Mutating a helical minibinder against a Tepidibacillus fermentans protein

The target was a putative secreted protein from Tepidibacillus fermentans, or possibly one domain of it.

Target sequence: MAIAGKGGSVYIGTNKVAEIDQWSVDFKADTKETTNFDSNGWKEFIQTINEWSGKIEGNFKPTDTTGQAALITAFMNGTTVSVEFRIDSTKKITGTAYLESIGLEAKVDDKQTFKADFRGTGQPTVTLT

The starting minibinder had 76 residues: PSPKMRKKLIKLAKEILKVIFSSIKDMKREIKEEIEEKGASKKEEKKIARRIAKKYSPDIISLVKLYFYLLKKINS

Computed backbone of the complex, before any changes:
């Protein structure tokens, strides 16, 4: 299941990441087959491992010391960040993640783009109230 | 860094370098276009170039700093 937020905001700790215009969070669960001779010819499954990931995209702003530059630094150092994906001031997803990739794109007649992919570690917190 | 991480850092370094050159190219294009649009004298050309370079320099300086820091990580 994926949750996407356009027009929302992204925070690292208490610092807003500048120039982000979209984000998404994906939740995934694996299942394992438990079918046995008592199953009457139907497959049975259990849910095993849960994981989450996130993506952000926006205009590249290298002077964003506490946001975009901090994410690049965390990627370079292989350290985790506390990331918060806000739909609004009360509805958000918060979690701990590694930076799995950083993408920068320069186009001749377009703005430079910044992209970051997060690999979640541990259970995230989802607040919808 | 691991060989896999070093490969990712090299890729990022190449991307940063492309953004630096693209930013310099955009700066030069903006200077040329304003000079042509205004029919600027040689004195005004220098003023236009200085103003636009000051506009771009914070971004270019930040990128150059990130690039050299990244090279350190690759070679550490």

The target's site combined a helix bearing I72, F75 and M76, strands bearing I102, L104 and Q112, and a loop bearing F60 and P62. The binder met it with two helices. All structures and outcomes here were computed by prediction, and no binding was measured. Each variant mutated the best binder so far, the incumbent.

The first variant changed M to F at position 5, K to Q at 8 and E to Y at 15, all in helix 1. M5 had grazed target F75, K8 had touched F75 and hydrogen-bonded to target E100's backbone, and E15 had bonded to target L104's backbone. The predicted interface was worse than the incumbent's. No reliable pose emerged, leaving the cause unclear.

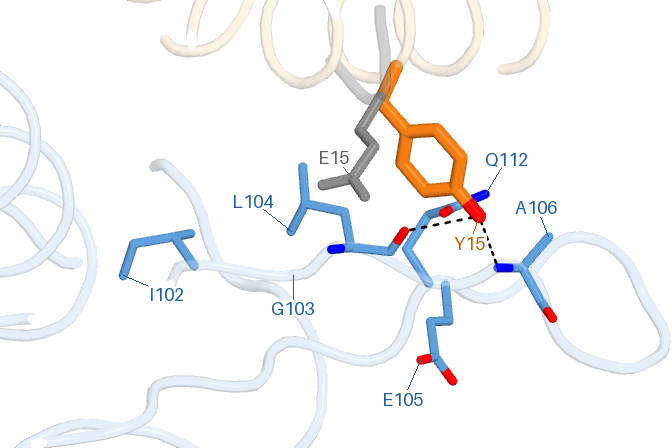
E to Y at position 15, with the old side chain gray, the new one orange, and target residues including L104 blue. Throughout, dashed lines are the polar contacts of just the one model drawn; the text goes by what most predictions agree on, which may be fewer bonds.

Next came D to N at position 26 in helix 1, with K to E at 47 and F to E at 68 in helix 2. None had touched the target steadily. This set was predicted to far outperform the incumbent and was carried forward. N26 now lay against target D110, and binder R29 formed a salt bridge with D110. Removing a negative charge near that aspartate plausibly helped, though no mutation was isolated.

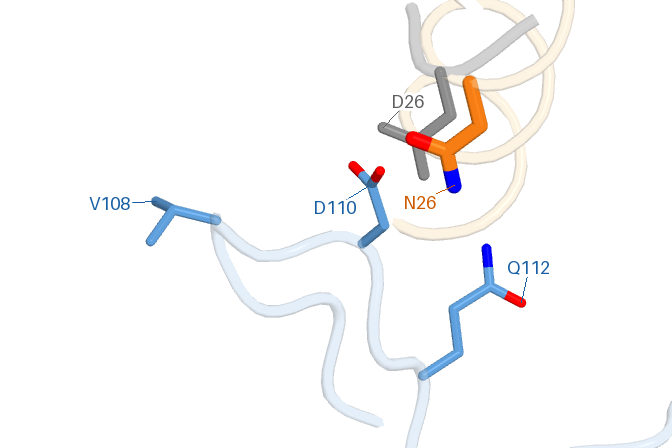
D to N at position 26, with target V108, D110 and Q112.

The third variant changed K to P at position 8, L to S at 9 and D to R at 59. K8 had contacted target F75 and E100, L9 target F75 and M76, and D59, in helix 2, target P62. Prediction placed it far below the incumbent, without a dependable pose. Proline may have disrupted the helix, and serine offered less nonpolar surface.

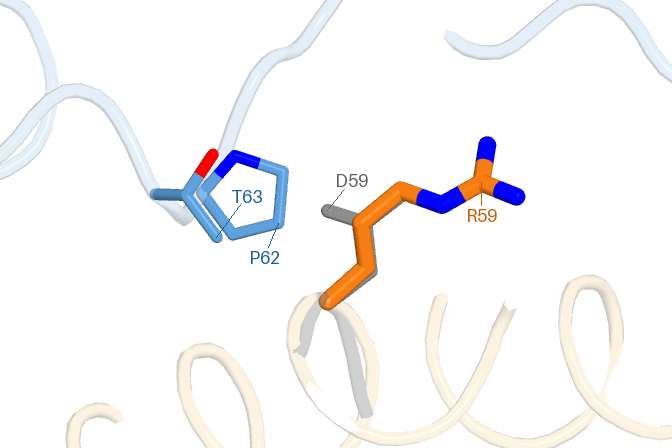
D to R at position 59, overlaid on the earlier pose, with target P62 and T63.

Another combined L to V at position 9, R to Q at 29 and Y to N at 69. L9 had touched target F75 and M76, R29 target D110, and Y69 target M76 and N77. Its computed interface was far worse than the incumbent's, and its placement uncertain. Losing the salt bridge's positive charge perhaps compounded thinner packing.

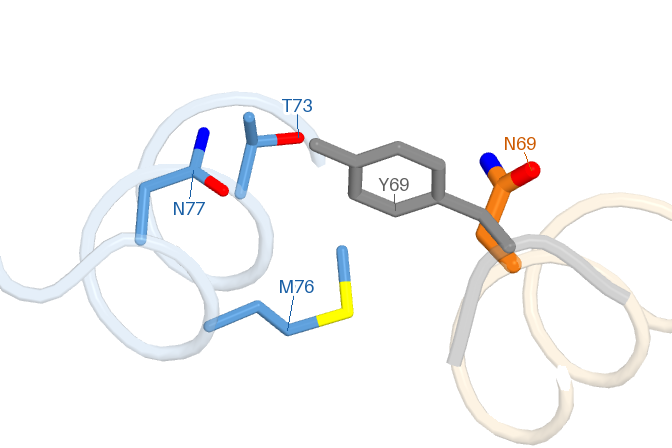
Y to N at position 69, with target T73, M76 and N77.

S to R at position 23 came with K to R at 73. S23 had hydrogen-bonded to target Q112, and K73 to target N77 while touching M76. The pair was predicted to fall far short of the incumbent, with no trustworthy pose. Arginine may have been too bulky for the serine's place.

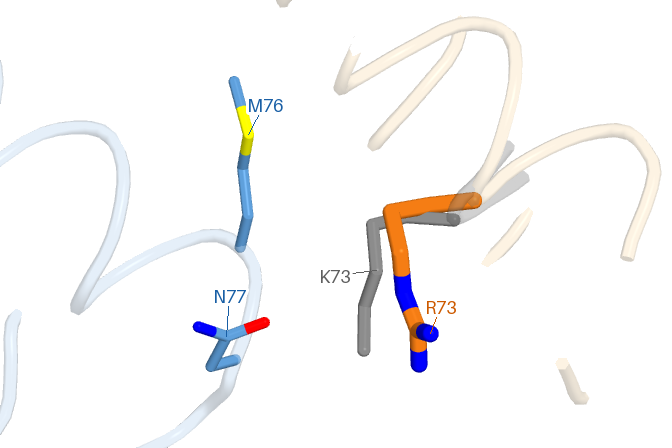
K to R at position 73, overlaid on the earlier pose, with target M76 and N77.

The sixth variant changed L to A at position 9, E to D at 15 and I to V at 16. L9 had touched target F75 and M76, while E15 had bonded to target L104 and I16 had grazed it. Prediction placed it about level with the incumbent, which stayed. A9 kept only M76, and D15 touched L104 without the bond. Binder N26 gained a hydrogen bond to target D110's backbone, perhaps compensating, while Y69 lost its bond to target N77.

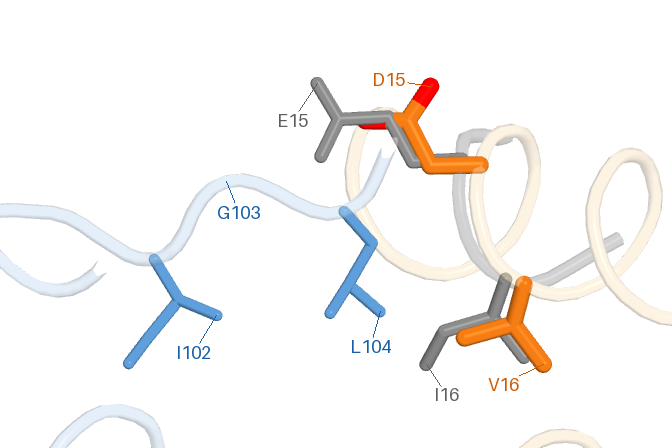
E to D at position 15 and I to V at 16, with target I102, G103 and L104.

I to T at position 16 was then paired with S to A at 62. I16 had brushed target L104, and S62 had rested on target P62. The predicted interface was better than the incumbent's, and both mutations were kept. Their contacts persisted, while binder N26 again gained its backbone bond and Y69 lost its bond to target N77. Alanine favors helices and may have suited the nonpolar proline ring, but neither mutation was tested alone.

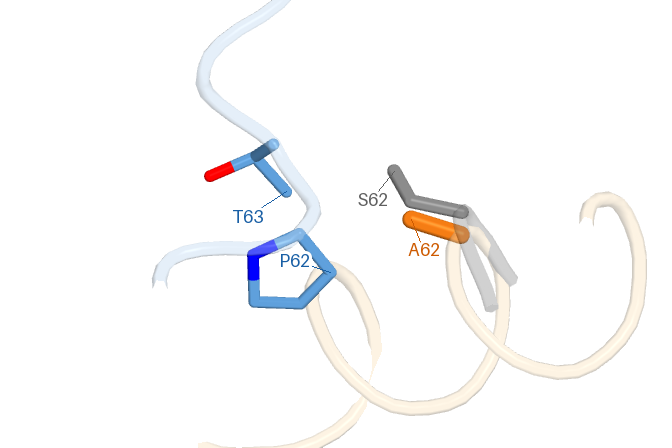
S to A at position 62, with target P62 and T63.

The next variant changed K to W at position 8, E to D at 15 and L to Y at 66. K8 had contacted target F75 and E100, E15 target L104, and L66 target I72. It was predicted to underperform the incumbent badly and had no reliable pose. Since D15 had been tolerated earlier, crowding by the aromatics seemed the likelier cause.

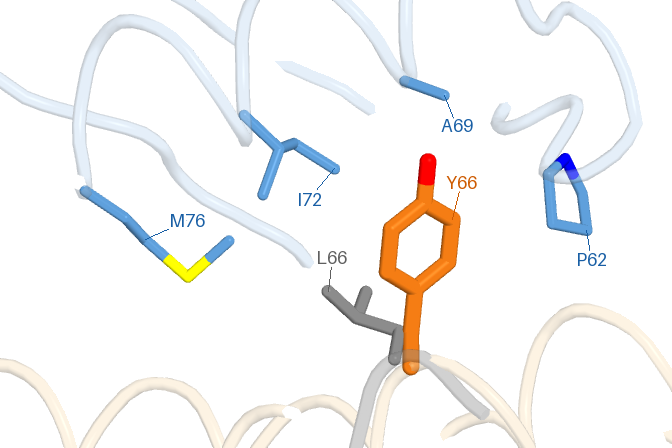
L to Y at position 66, with target P62, I72 and M76.

K to M at position 18 accompanied L to F at 63. K18 had skimmed target A106, and L63 had packed against target F60 and P62. Prediction put this variant far below the incumbent. Those contacts survived, and F63 also reached target Q112, so the contacts did not explain the drop.

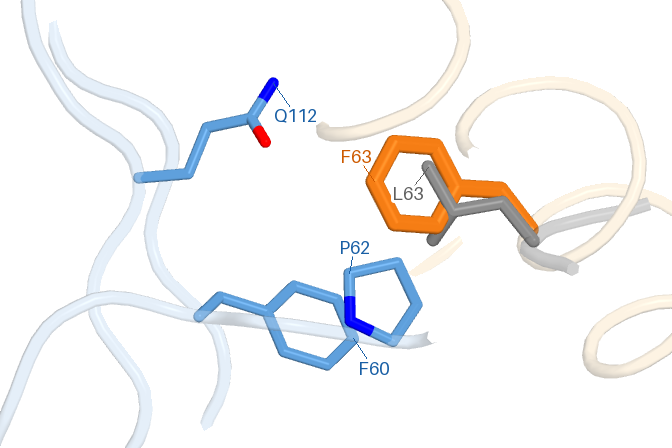
L to F at position 63, with target F60, P62 and Q112.

The tenth variant changed R to E at position 29 and L to F at 70. R29 had paired with target D110, and L70 had touched target M76. The modelled interface was far worse than the incumbent's, with no settled pose. Glutamate probably repelled D110, though phenylalanine's bulk could also have mattered.

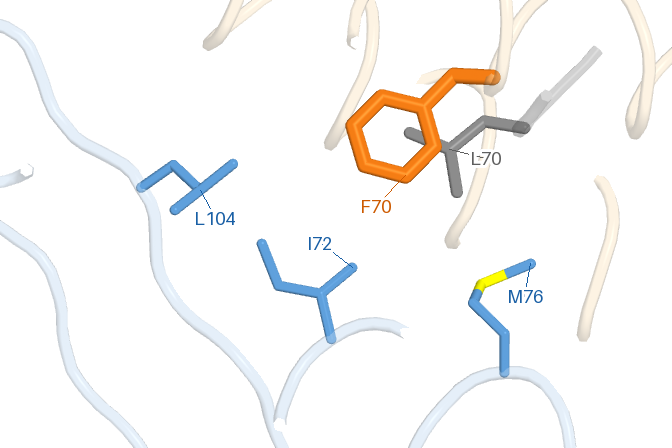
L to F at position 70, with target I72, M76 and L104.

R to Y at position 29 came with K to L at 73, replacing the partners of target D110 and of target M76 and N77, respectively. The pair was predicted to underperform the incumbent. Y29 made no steady contact, L73 kept only M76, and binder L66 also reached M76. The added packing apparently did not repay the lost polar interactions.

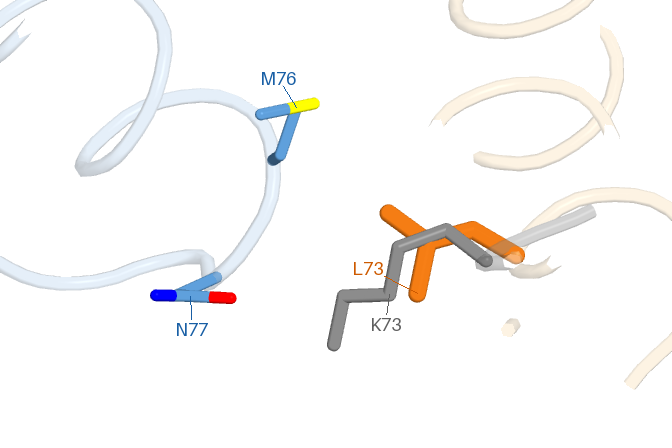
K to L at position 73, with target M76 and N77.

L to I at position 9 altered a residue that by then packed only against target M76. Prediction placed it below the incumbent. I9 still touched M76, and binder Y69 regained its bond to target N77, so the contacts offered no explanation. Isoleucine's branching near the backbone may have suited the helix less well.

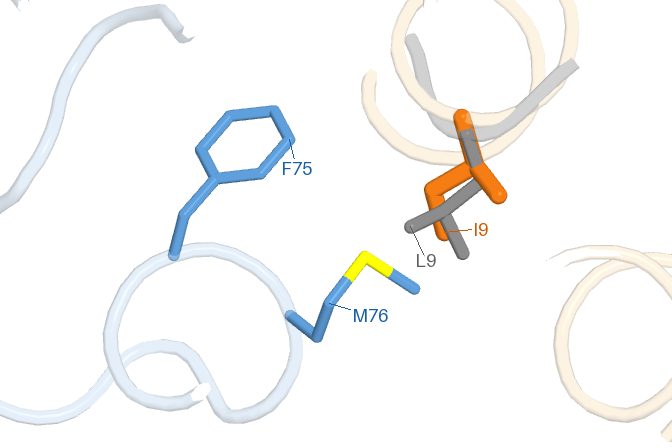
L to I at position 9, with target F75 and M76.

L to E at position 66 replaced the side chain lying against target I72. The predicted interface was far worse than the incumbent's, and no credible pose remained. Burying a charge against this nonpolar patch was probably costly.

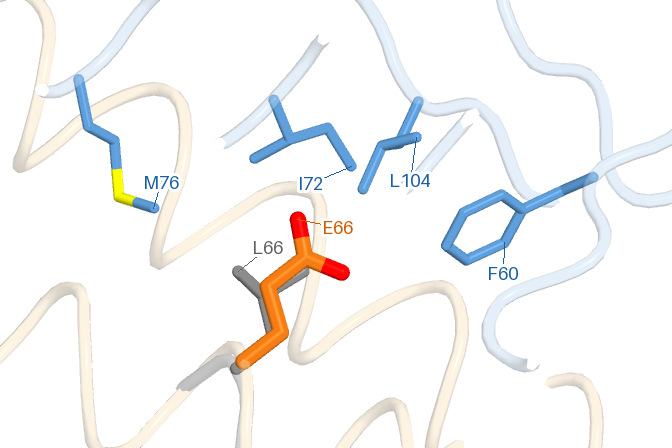
L to E at position 66, overlaid on the earlier pose, with target F60, I72, M76 and L104.

Another variant changed S to P at position 22 and A to E at 62. In the incumbent, S22 had hydrogen-bonded to target Q112, and A62 had touched target P62. It was predicted to trail the incumbent by far and could not be placed confidently. A kink in helix 1 or a charge beside the target's proline could have been responsible.

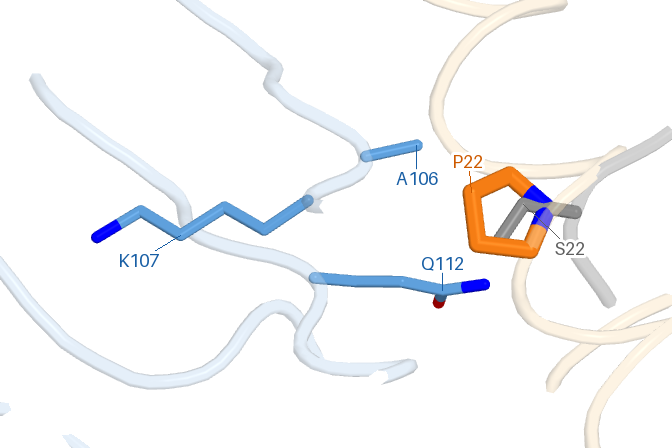
S to P at position 22, overlaid on the earlier pose, with target A106, K107 and Q112.

Y to L at position 69 replaced a ring resting on target M76. Prediction placed this variant above the incumbent, and it was carried forward. L69 only grazed M76, so the contacts did not explain the gain. With the bond to target N77 already gone, leucine's preference for helices may have been worth more than the ring.

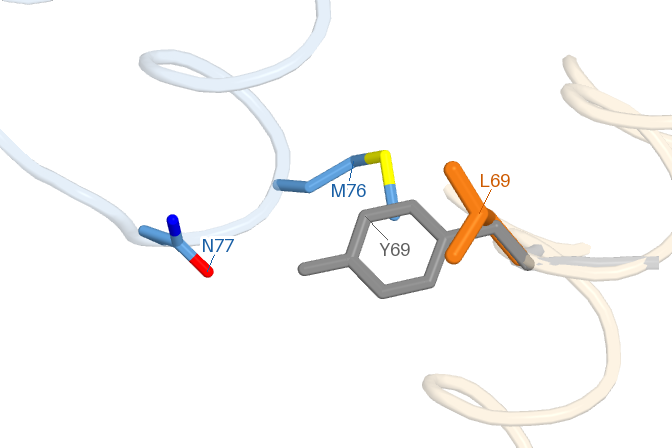
Y to L at position 69, with target M76 and N77.

S to N at position 23 came with L to K at 70. S23 had bonded to target Q112, and L70 had packed against target M76. The computed interface was far worse than the incumbent's, without a reliable pose. Lysine may have put charge into nonpolar packing, or asparagine may have been too large.

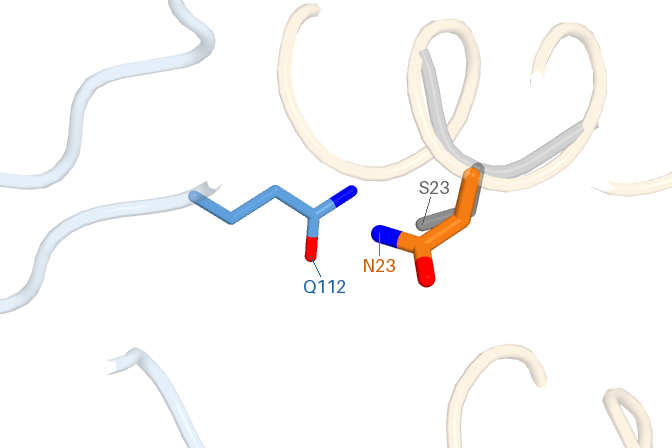
S to N at position 23, overlaid on the earlier pose, with target Q112.

L to S at position 12 accompanied E to Q at 15. L12 had nestled among target F75, I102 and L104, and E15 had bonded to L104's backbone. The pair was predicted to underperform the incumbent greatly. Q15 preserved the glutamate's contacts, whereas S12 merely brushed F75 and I102, suggesting that lost hydrophobic packing was the cause.

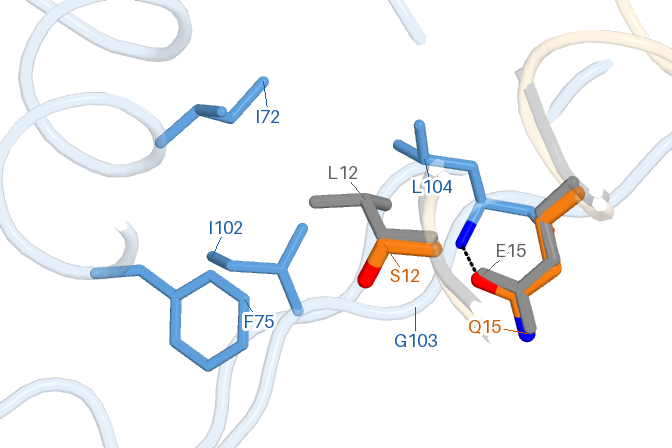
L to S at position 12 and E to Q at 15, with target F75, I102 and L104.

L to I at position 71 changed a helix 2 residue with no steady target contact. Prediction placed it about level with the incumbent, which stayed. I71 likewise made none, which probably explained the tolerance.

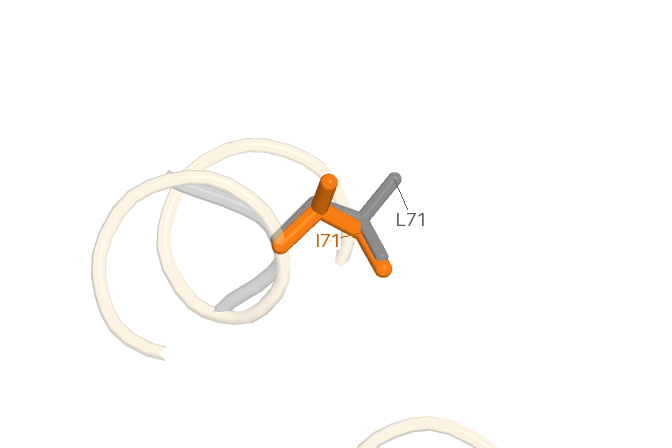
L to I at position 71, with no target residue near enough to draw.

The best design, predicted to be far better than the start, came from the fifteenth variant. It carried I to T at position 16, D to N at 26, K to E at 47, S to A at 62, F to E at 68 and Y to L at 69.

Final sequence: PSPKMRKKLIKLAKETLKVIFSSIKNMKREIKEEIEEKGASKKEEKEIARRIAKKYSPDIIALVKLYELLLKKINS

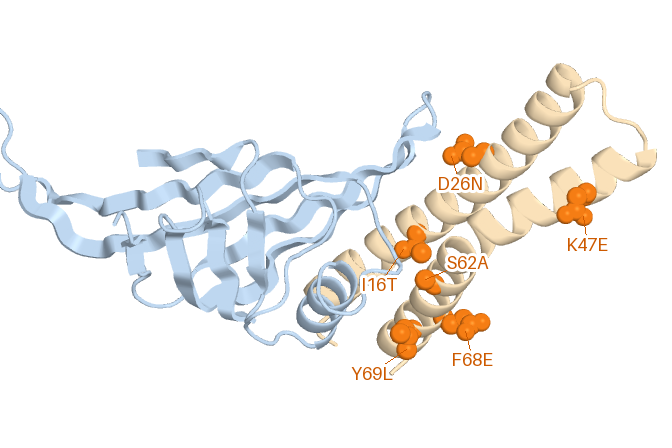
The final complex, with the target pale blue, the binder pale orange and side chains differing from the start as orange spheres.

The predictions favored an aliphatic core on the binder: L9 and L12 over target F75, M76, I102 and L104, V19 and L63 against target F60, a small A62 beside target P62, and L66 and L70 against target I72 and M76. Around it they favored polar partners, with K8 and E15 reaching the target's strand backbone, a small S23 bonding to target Q112, and neutral N26 and positive R29 meeting target D110. At the edge, leucine was preferred to tyrosine at position 69.

Single mutations argued against glutamate at position 66 and isoleucine at 9. Less certainly, because the mutations came in groups, the predictions also disfavored prolines in helix 1, aromatics at 63, 66 or 70, a small polar residue at 12, larger residues at 23, and loss of the positive charge at 29.